An Antibody Fv Against a Bacterial Ribonuclease P Protein: Substitutions at the Interface

The target is the ribonuclease P protein component from Verrucomicrobiota, the protein partner of the RNA enzyme that trims precursor transfer RNAs. The binder is an antibody Fv, made of a heavy variable domain (VH) and a light variable domain (VL). Everything here, from the shapes of the complexes to the verdicts on binding, is computed from models of target and binder together; nothing has been measured.

Target sequence: MSQNFKRSVRLLKKVEFQEVKKSSNKTRSLYFWGQARVLPSTCLPKLGIITTRRLGPAHERNRARRLVRELFRKNILKIQNGTSLIILPRKNILDSTYKTLEAEFIAFLGKLQTLK

Starting binder sequences: VH: DVQLQESGPSLVKPSQTLSLTCSVTGDSVSRYEWSWIRKFPGNRLEYMGYVDELDLTFYNPSLKSRISITRDTSKNQYYLDLNSVTTEDTATYYCANGLLSYWGQGTLVTVSA VL: DIVLTQSPATLSVTPGNSVSLSCRASQSIYFALHWYQQKSHESPRLLIKYADILESGIPSRFRGRGRGTRFRLSINSVETEDFGMYFCQQTFGNLLTFGGGTKLEIK

The predicted pose of the binder on its target:
């Protein structure tokens, strides 16, 4: 099974983002802001990433997006099917090891009640 | 690399406002979260709250609306104001980064008439 | 509020022996449990983050385990500089909370 960040697991449409943003299921940690919707479905989880200019210059925003994609890709099989997830990375993500970020990401998904 | 240092009075009278300053070097208070924690006599630690890079705050509900945490990015400092103190607010006060990986040295504040 | 209960309150040990300290959470906090050491007249020092990740610069004789509600800190072959207070702390809840501490003292 591929861990690549394929188009089929991206939250691509404005309507898809808006549907997740209606959910009251949201939380914050030192590394992420996040919001999720879980529907009864066999579809793989989908991810949308939002970075704002407050995070930093473009190369830092791109690195943050890449880190979140990697966290999602490596852990997608731990996430409930039918989950749509929006992640806003915080700047702390850039100054942390992958091992630390992955441990927090798993706890974060648990807080959002999105883990299998 | 990151260093934090608390400063302020060591003695405060009941009903007054406890005001402390945290001076930060090696990083900027314009980024991330910056926290206050206190340690009561008897070794109980209590998280008080934070201010973040957007001036959003979180406060421990037990402190209700007595607490205010603010920052001054031009001085690279952030502040604790705790209103209407009682002797139960006697503690060692620490500033720390949001990850609680860097702590100041701590400052003992005694609330006594 | 997420309550962290540490046991024992005090642990007496002869240097060279190994010890294990417990922390129990009132609800599942997954891996979001961290361990701190505080020696007399010092600020807290982060030892272990996210249950089992050793902080940089911390000796490998310190080891963390656990997930969910039950966590342990082990110290293999306690050294004289290890005496002091140990606190667990969680970052799962909106309010960060600490355990009541375990005092490690010389026997």
């Amino acid at each position: 099974m591929s861990q690549n960040f394929k188009r089929s697991v991206r939250l691509l449409k404005k309507v898809e983002f808006q549907e997740v943003k209606k959910s009251s299921n949201k939380t914050r940690s030192l590394y992420f802001w996040g919001q999720a919707r879980v529907l009864p479905s066999t579809c793989l989880p989908k991810l949308g990433i939002i970075t704002t200019r407050r995070l930093g210059p473009a190369h830092e925003r791109n690195r943050a997006r890449r880190l979140v994609r990697e966290l999602f890709r490596k852990n997608i099989l731990k996430i409930q099917n039918g989950t749509s997830l929006i992640i806003l990375p915080r700047k702390n993500i850039l100054d942390s090891t992958y091992k630390t970020l992955e441990a927090e990401f798993i706890a974060f998904l648990g807080k959002l009640q999105t883990l299998k | 690399d990151v260093q934090l240092q608390e400063s302020g009075p060591s003695l405060v009278k009941p009903s007054q406002t406890l005001s402390l300053t945290c001076s930060v070097t090696g990083d900027s208070v314009s980024r991330y979260e910056w926290s206050w924690i206190r340690k009561f006599p008897g070794n109980r630690l209590e998280y008080m709250g934070y201010v973040d890079e957007l001036d959003l705050t979180f406060y421990n509900p037990s402190l209700k609306s007595r607490i205010s945490i603010t920052r001054d990015t031009s001085k690279n400092q952030y502040y604790l104001d705790l209103n209407s103190v009682t002797t139960e607010d006697t503690a060692t006060y620490y500033c720390a980064n949001g990850l609680l990986s860097y702590w100041g040295q701590g400052t003992l504040v005694t609330v006594s008439a | 509020d997420i309550v962290l209960t540490q046991s024992p309150a005090t642990l007496s040990v002869t240097p060279g022996n190994s010890v294990s300290l417990s922390c129990r959470a009132s609800q599942s906090i997954y891996f979001a449990l961290h361990w701190y050491q505080q020696k007399s007249h010092e600020s807290p020092r982060l030892l272990i983050k996210y249950a089992d990740i050793l902080e940089s610069g911390i000796p490998s004789r310190f080891r963390g385990r656990g997930r969910g509600t039950r966590f342990r800190l082990s110290i293999n072959s306690v050294e004289t500089e290890d005496f002091g207070m140990y606190f667990c702390q969680q970052t799962f809840g909106n309010l960060l909370t600490f355990g009541g501490g375990t005092k490690l003292e010389i026997k």

Residues are numbered sequentially along each chain as shown. The site on the target is rich in positive charge. Arg28, Arg54, Arg90, Lys91, Lys99 and Lys111 are spread across it, with the acidic Asp95 and Glu104 among them. Leu30, Tyr31 and Trp33 offer hydrophobic and aromatic surface, and a helix contributes small residues such as Ala103 and Ala107.

In the starting model, VH covers the arginines and the Leu30 region. Glu33, Asp52 and Glu53 of VH form salt bridges there, while VH Leu99 rests against Leu30 and Tyr31. VL lies mostly along the helix, through Tyr30, Phe31, Tyr50, Ile53 and Phe92. Each candidate below carries one or two substitutions and is compared with the running best, which at first is this starting design.

Candidate 1. The substitution is VH L99I, in CDR-H3, and the candidate ranks lower than the running best, which stays as it is. Leu99 of VH sits against target Leu30 and Tyr31; Ile99 keeps Leu30 but loses Tyr31. Elsewhere, VH Tyr32 loses its packing on Lys91 and VH Leu54 its packing on Arg54, while VH Asp52 gains contact with Arg28. Leucine and isoleucine are equally greasy, so the difference probably lies in shape.

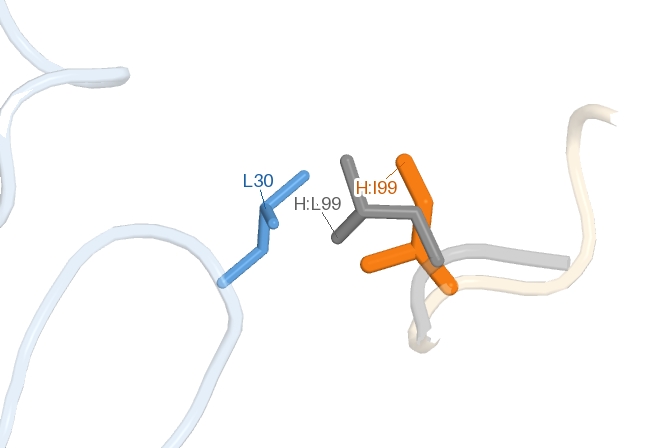
Close-up of VH L99I, with the old binder laid onto the new pose: old side chain gray, new one orange, target Leu30 blue. Each close-up shows one of several predicted models, with close polar atoms joined by dashes; some don't hold up in repeat predictions, and the text doesn't count them.

Candidate 2. In CDR-L2, VL Y50F removes a single hydroxyl group. The modelled interface deteriorates sharply, and the running best is kept. Tyr50 of VL packs against target Thr100, Ala103 and Glu104 and also hydrogen-bonds to Glu104. With phenylalanine the model settles on no reliable placement, so there are no new contacts to compare. Phenylalanine keeps the aromatic ring but cannot make the side-chain hydrogen bond, which is the likely source of the loss.

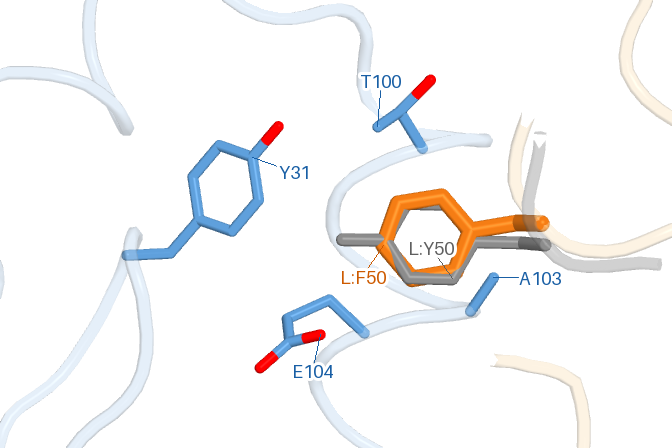
Close-up of VL Y50F, with target Tyr31, Thr100, Ala103 and Glu104.

Candidate 3. VL G93Y puts a large aromatic side chain in CDR-L3 where there was none. It is a far poorer predicted binder, and the running best does not change. Gly93 of VL only grazes target Lys111, so little direct contact is at stake. The tyrosine version gives no trustworthy pose. A plausible reading is that the loop has no room for so much bulk beside the target.

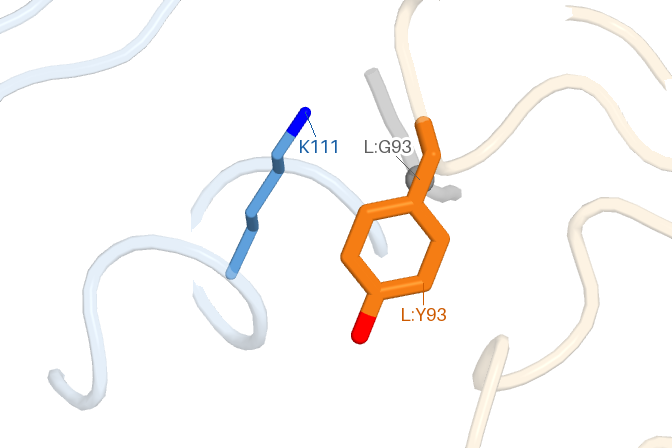
Close-up of VL G93Y, with target Lys111.

Candidate 4. Here VH E33Y replaces an acid in CDR-H1 with a neutral aromatic residue. The candidate ranks much lower and is not carried forward. Glu33 of VH forms salt bridges with target Arg28 and Arg90 and also lies against Leu30. Once it is tyrosine, the predicted complex is too uncertain to read. Tyrosine could still touch Leu30, but it has no negative charge to offer two arginines, which probably accounts for the drop.

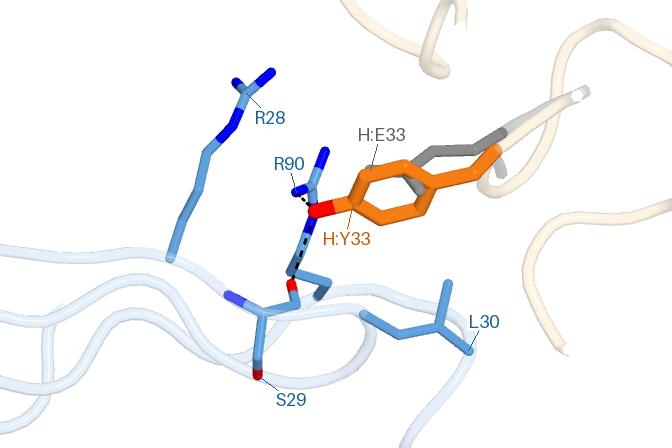
Close-up of VH E33Y, with target Arg28, Ser29, Leu30 and Arg90.

Candidate 5. The substitution VH D52S, in CDR-H2, trades an acid for a small polar residue. By the model it is much less likely to bind, so the running best stands. Asp52 of VH forms salt bridges with the same pair of target arginines, Arg28 and Arg90. Serine is polar but uncharged, and the model finds no dependable arrangement with it. Losing a negative charge beside two positive ones is the simplest explanation.

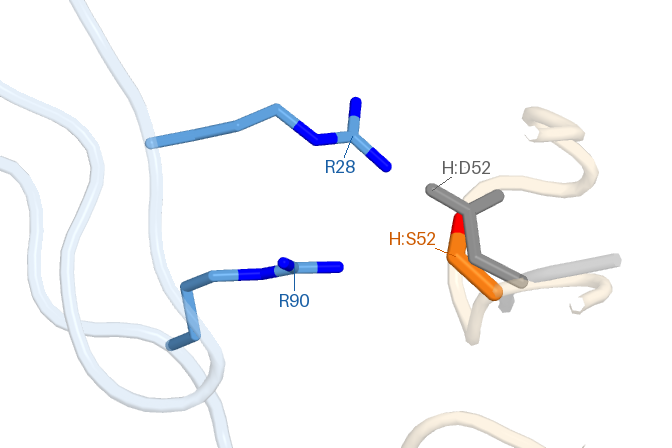
Close-up of VH D52S, with target Arg28 and Arg90.

Candidate 6. VH Y50H changes a CDR-H2 residue at the edge of the arginine cluster. It is a poorer predicted binder, and the running best remains in place. Tyr50 of VH makes only slight contact with target Arg28, whereas His50 forms a hydrogen bond to it. On contacts alone this looks like a gain, so the listed contacts do not explain the lower rank. An added hydrogen bond does not guarantee a better prediction.

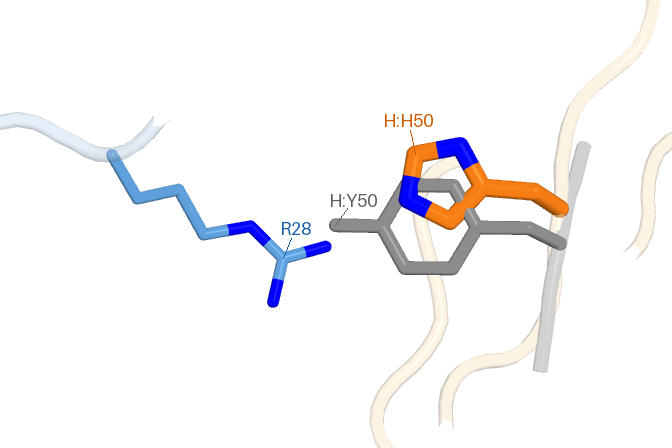
Close-up of VH Y50H, with target Arg28.

Candidate 7. With VL I53Y, a mid-sized aliphatic residue in CDR-L2 becomes a large aromatic one. The modelled interface deteriorates severely, and the substitution is dropped. Ile53 of VL packs against target Lys99, where a greasy side chain can lie along the lysine's carbon chain. The tyrosine variant yields no pose that can be relied on. The extra size may be more than this spot can hold.

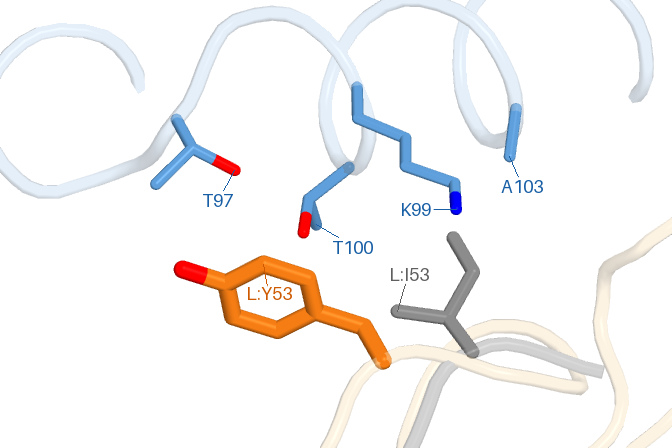
Close-up of VL I53Y, with target Thr97, Lys99, Thr100 and Ala103.

Candidate 8. VH R31D reverses the charge of a CDR-H1 residue. The candidate ranks far higher and becomes the new running best. Arg31 of VH packs on target Lys91 but brings one positive charge up to another. Asp31 keeps the packing and adds a salt bridge to the same lysine, so a likely repulsion becomes an attraction. In VL, Ile53 also picks up contact with target Thr100.

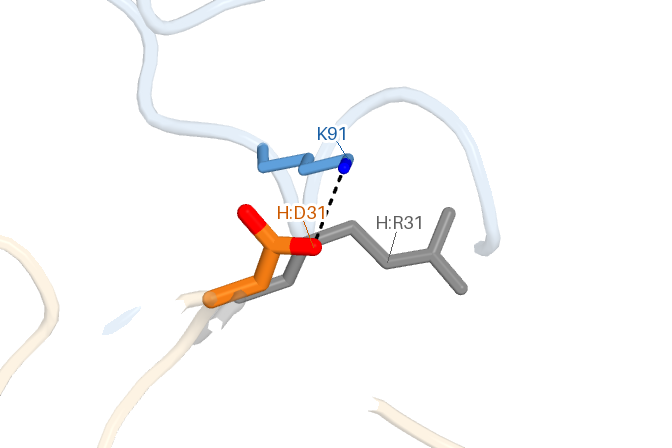
Close-up of VH R31D, with target Lys91.

Candidate 9. Next door in CDR-H1 comes VH Y32R, made on top of Asp31. The modelled interface improves again, and this version is the running best from here on. Tyr32 of VH packs on target Lys91 and Asn92 and hydrogen-bonds to Asp95. Arg32 still packs on Lys91, hydrogen-bonds to Asn92 and forms a salt bridge with Asp95. That new charge pairing probably outweighs a loss elsewhere, where VH Asp52 gives up its salt bridge with Arg28.

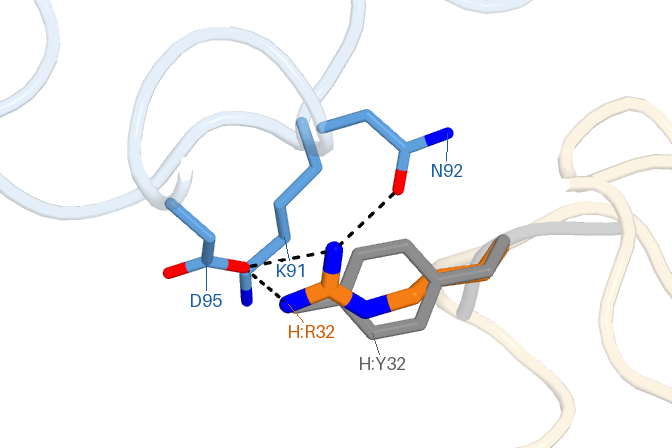
Close-up of VH Y32R, with target Lys91, Asn92 and Asp95.

Candidate 10. VH L54Y enlarges a CDR-H2 side chain and makes it aromatic. It ranks level with the running best, which is retained. Leu54 of VH now packs on target Trp33 and Arg54. Tyr54 keeps Arg54, loses Trp33 and gains a hydrogen bond to Thr52. The backbone of VH Glu53 also hydrogen-bonds to Arg54, but VH Arg71 comes close to that same arginine, like charge to like. These gains and losses may simply cancel.

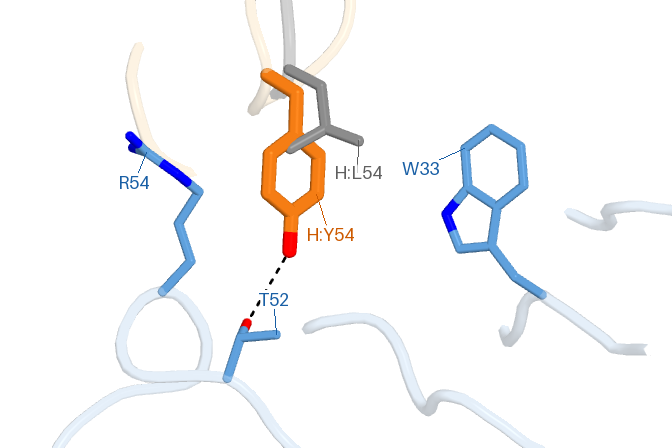
Close-up of VH L54Y, with target Trp33, Thr52 and Arg54.

Candidate 11. Two VL substitutions arrive together, F31R in CDR-L1 and N94E in CDR-L3. The pair is more likely to bind, by the model, and becomes the running best. Beforehand, Phe31 of VL makes slight contact with target Ala103, and Asn94 of VL with Lys111. Afterwards, neither Arg31 nor Glu94 holds a steady contact with the target. The contacts therefore do not explain the improvement, and since the two were never tried apart, neither can be given the credit.

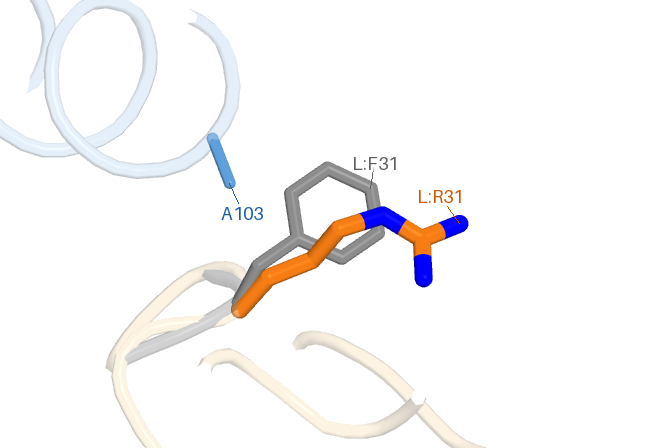
Close-up of VL F31R, with target Ala103.

Candidate 12. VH R32E returns to CDR-H1 and swaps a positive charge for a negative one. It ranks far lower, and Arg32 stays. The packing on target Lys91, the hydrogen bond to Asn92 and the salt bridge with Asp95 all go, leaving Glu32 with only light touches on Lys91 and Asn92. VH Leu99 loses its contact with Asn92 too. Placing an acid near the acidic Asp95 is probably unfavorable, even with Lys91 close by.

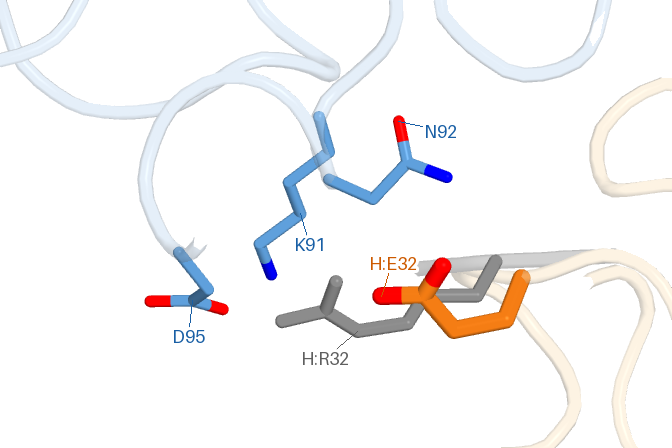
Close-up of VH R32E, with target Lys91, Asn92 and Asp95.

Candidate 13. VH L54V shortens the CDR-H2 side chain that candidate 10 enlarged. The prediction hardly moves, and the running best is unchanged. Leu54 of VH packs on target Trp33 and Arg54, while Val54 merely brushes Arg54. Valine is smaller, so reduced contact is no surprise. That the ranking holds suggests this packing carries little weight in the prediction.

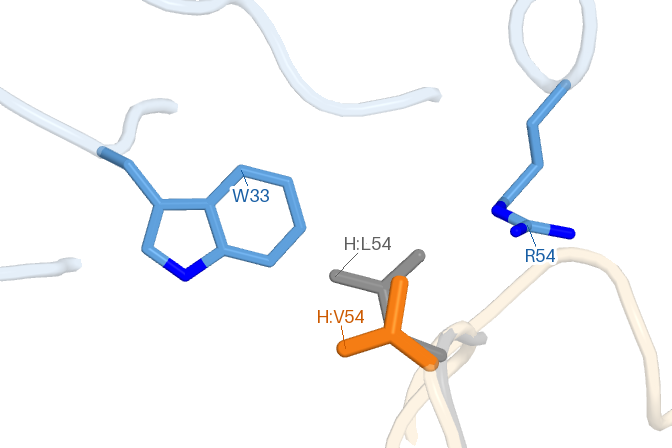
Close-up of VH L54V, with target Trp33 and Arg54.

Candidate 14. VL T91K places a long, positively charged side chain in CDR-L3. It is neither a better nor a poorer predicted binder, and the running best is kept. Thr91 of VL lightly touches target Glu104 and Lys111; Lys91 of VL instead grazes Leu30. VH Glu33 gains packing on Leu30. Only marginal contacts change hands at position 91, which fits the flat result.

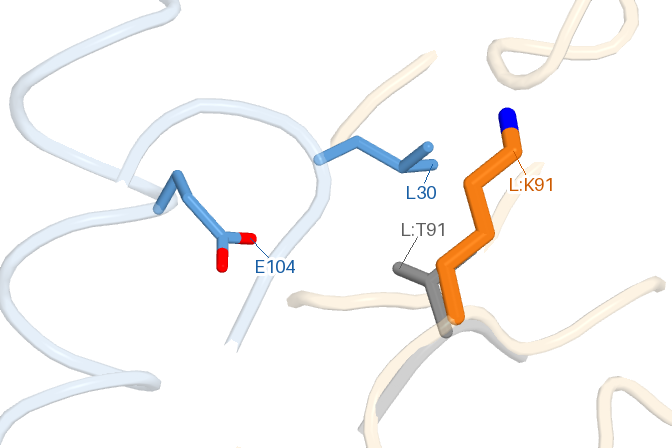
Close-up of VL T91K, with target Leu30 and Glu104.

Candidate 15. VH D52Q in CDR-H2 and VH G98N in CDR-H3 are made together, and the modelled interface deteriorates badly. The running best holds. Asp52 of VH, by now in only light contact with target Trp33 and Arg90, becomes a glutamine that grazes Arg28 and Arg90. Asn98 gains packing on Leu30 and a hydrogen bond to Asn92, yet VH Glu53 and Leu54 both lose Trp33. The missing acid may matter, as D52S alone also fell far, but the pair does not separate the two effects.

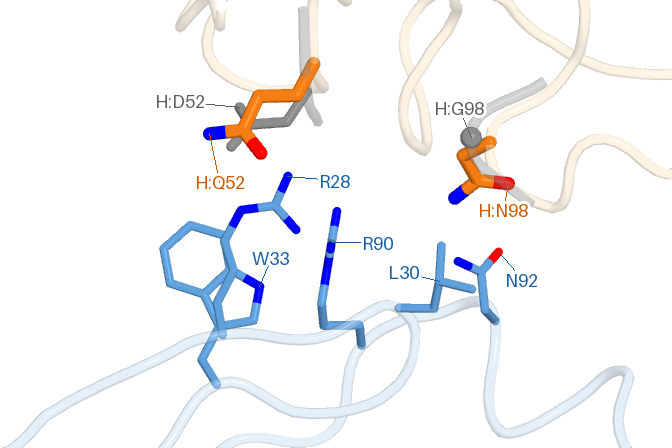
Close-up of VH D52Q/G98N, with target Arg28, Leu30, Trp33, Arg90 and Asn92.

Candidate 16. VH E53Y in CDR-H2 is paired with VL K49R in the framework. The combination is much less likely to bind, by the model, and is set aside. Glu53 of VH packs on target Trp33 and forms a salt bridge with Arg90, while Lys49 of VL just touches Thr100. No reliable pose emerges for the pair. Tyrosine cannot replace the acid's charge opposite Arg90, a likely factor, though the share due to K49R is unknown.

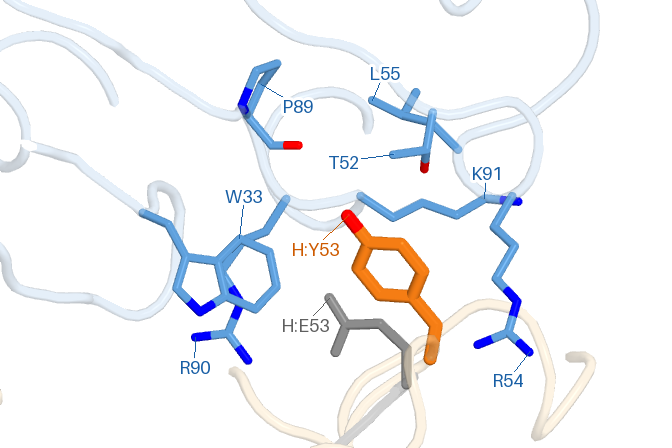
Close-up of VH E53Y, with target Trp33, Thr52, Arg54, Leu55, Pro89, Arg90 and Lys91.

Candidate 17. VH G98F in CDR-H3 and VL D52Y in CDR-L2 both introduce aromatic bulk, and the candidate ranks lower than the running best. Phe98 of VH packs on target Asn92, where Gly98 only grazed Leu30, and Tyr52 of VL packs on Lys99. VH Asp52 also regains its salt bridge with Arg28, but VH Leu99 loses Asn92. More contacts are gained than lost, so the contacts do not account for the decline.

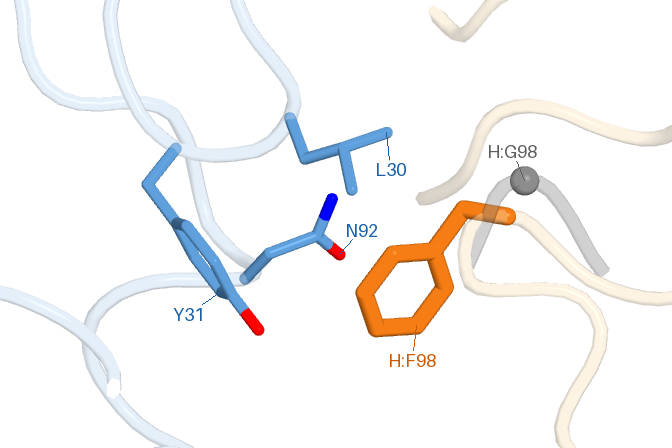
Close-up of VH G98F, with target Leu30, Tyr31 and Asn92.

The overall best is therefore the design from candidate 11, the starting Fv with VH R31D/Y32R and VL F31R/N94E. It is a far better predicted binder than the start, and its modelled interface is confident.

Final binder sequences: VH: DVQLQESGPSLVKPSQTLSLTCSVTGDSVSDREWSWIRKFPGNRLEYMGYVDELDLTFYNPSLKSRISITRDTSKNQYYLDLNSVTTEDTATYYCANGLLSYWGQGTLVTVSA VL: DIVLTQSPATLSVTPGNSVSLSCRASQSIYRALHWYQQKSHESPRLLIKYADILESGIPSRFRGRGRGTRFRLSINSVETEDFGMYFCQQTFGELLTFGGGTKLEIK

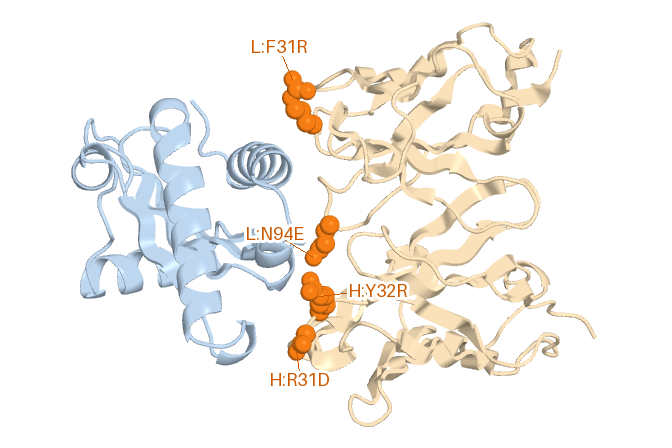
The whole final complex, target pale blue and binder pale orange, with the side chains that differ from the start as orange spheres.

What this target wants from a binder, as far as the predictions go, is charge placed residue by residue. VH carries most of that work. Position 31 favors an acid facing Lys91, and position 32 favors arginine, which reaches Asp95; tyrosine there ranks lower and glutamate far lower. Glutamate at 33 and aspartate at 52 suit the pair Arg28 and Arg90, and the neutral replacements tried did badly, although D52Q was tested only alongside G98N. Glutamate at 53 looks valuable for the same reason, but its one test was shared with a VL change.

The rest of the interface depends more on fit. The predictions favor leucine over isoleucine at VH 99 and tyrosine over histidine at VH 50, while VH 54 accepts leucine, tyrosine or valine about equally. In VL, position 50 wants tyrosine with its hydroxyl, position 53 favors isoleucine over tyrosine, and position 93 favors glycine over tyrosine. Position 91 tolerates threonine or lysine. Tyr30 and Phe92 of VL make steady contacts in the final model but were never varied, so their importance is untested.

The things to avoid are positive charge against Lys91, negative charge at VH 32 near Asp95, loss of the acids facing the arginines, and aromatic bulk at VL 53 or 93. VH Gly98 is also best left alone for now, since both pairs that changed it ranked lower, though neither isolates it. Finally, a new contact is not proof of progress: several candidates gained one and still ranked lower.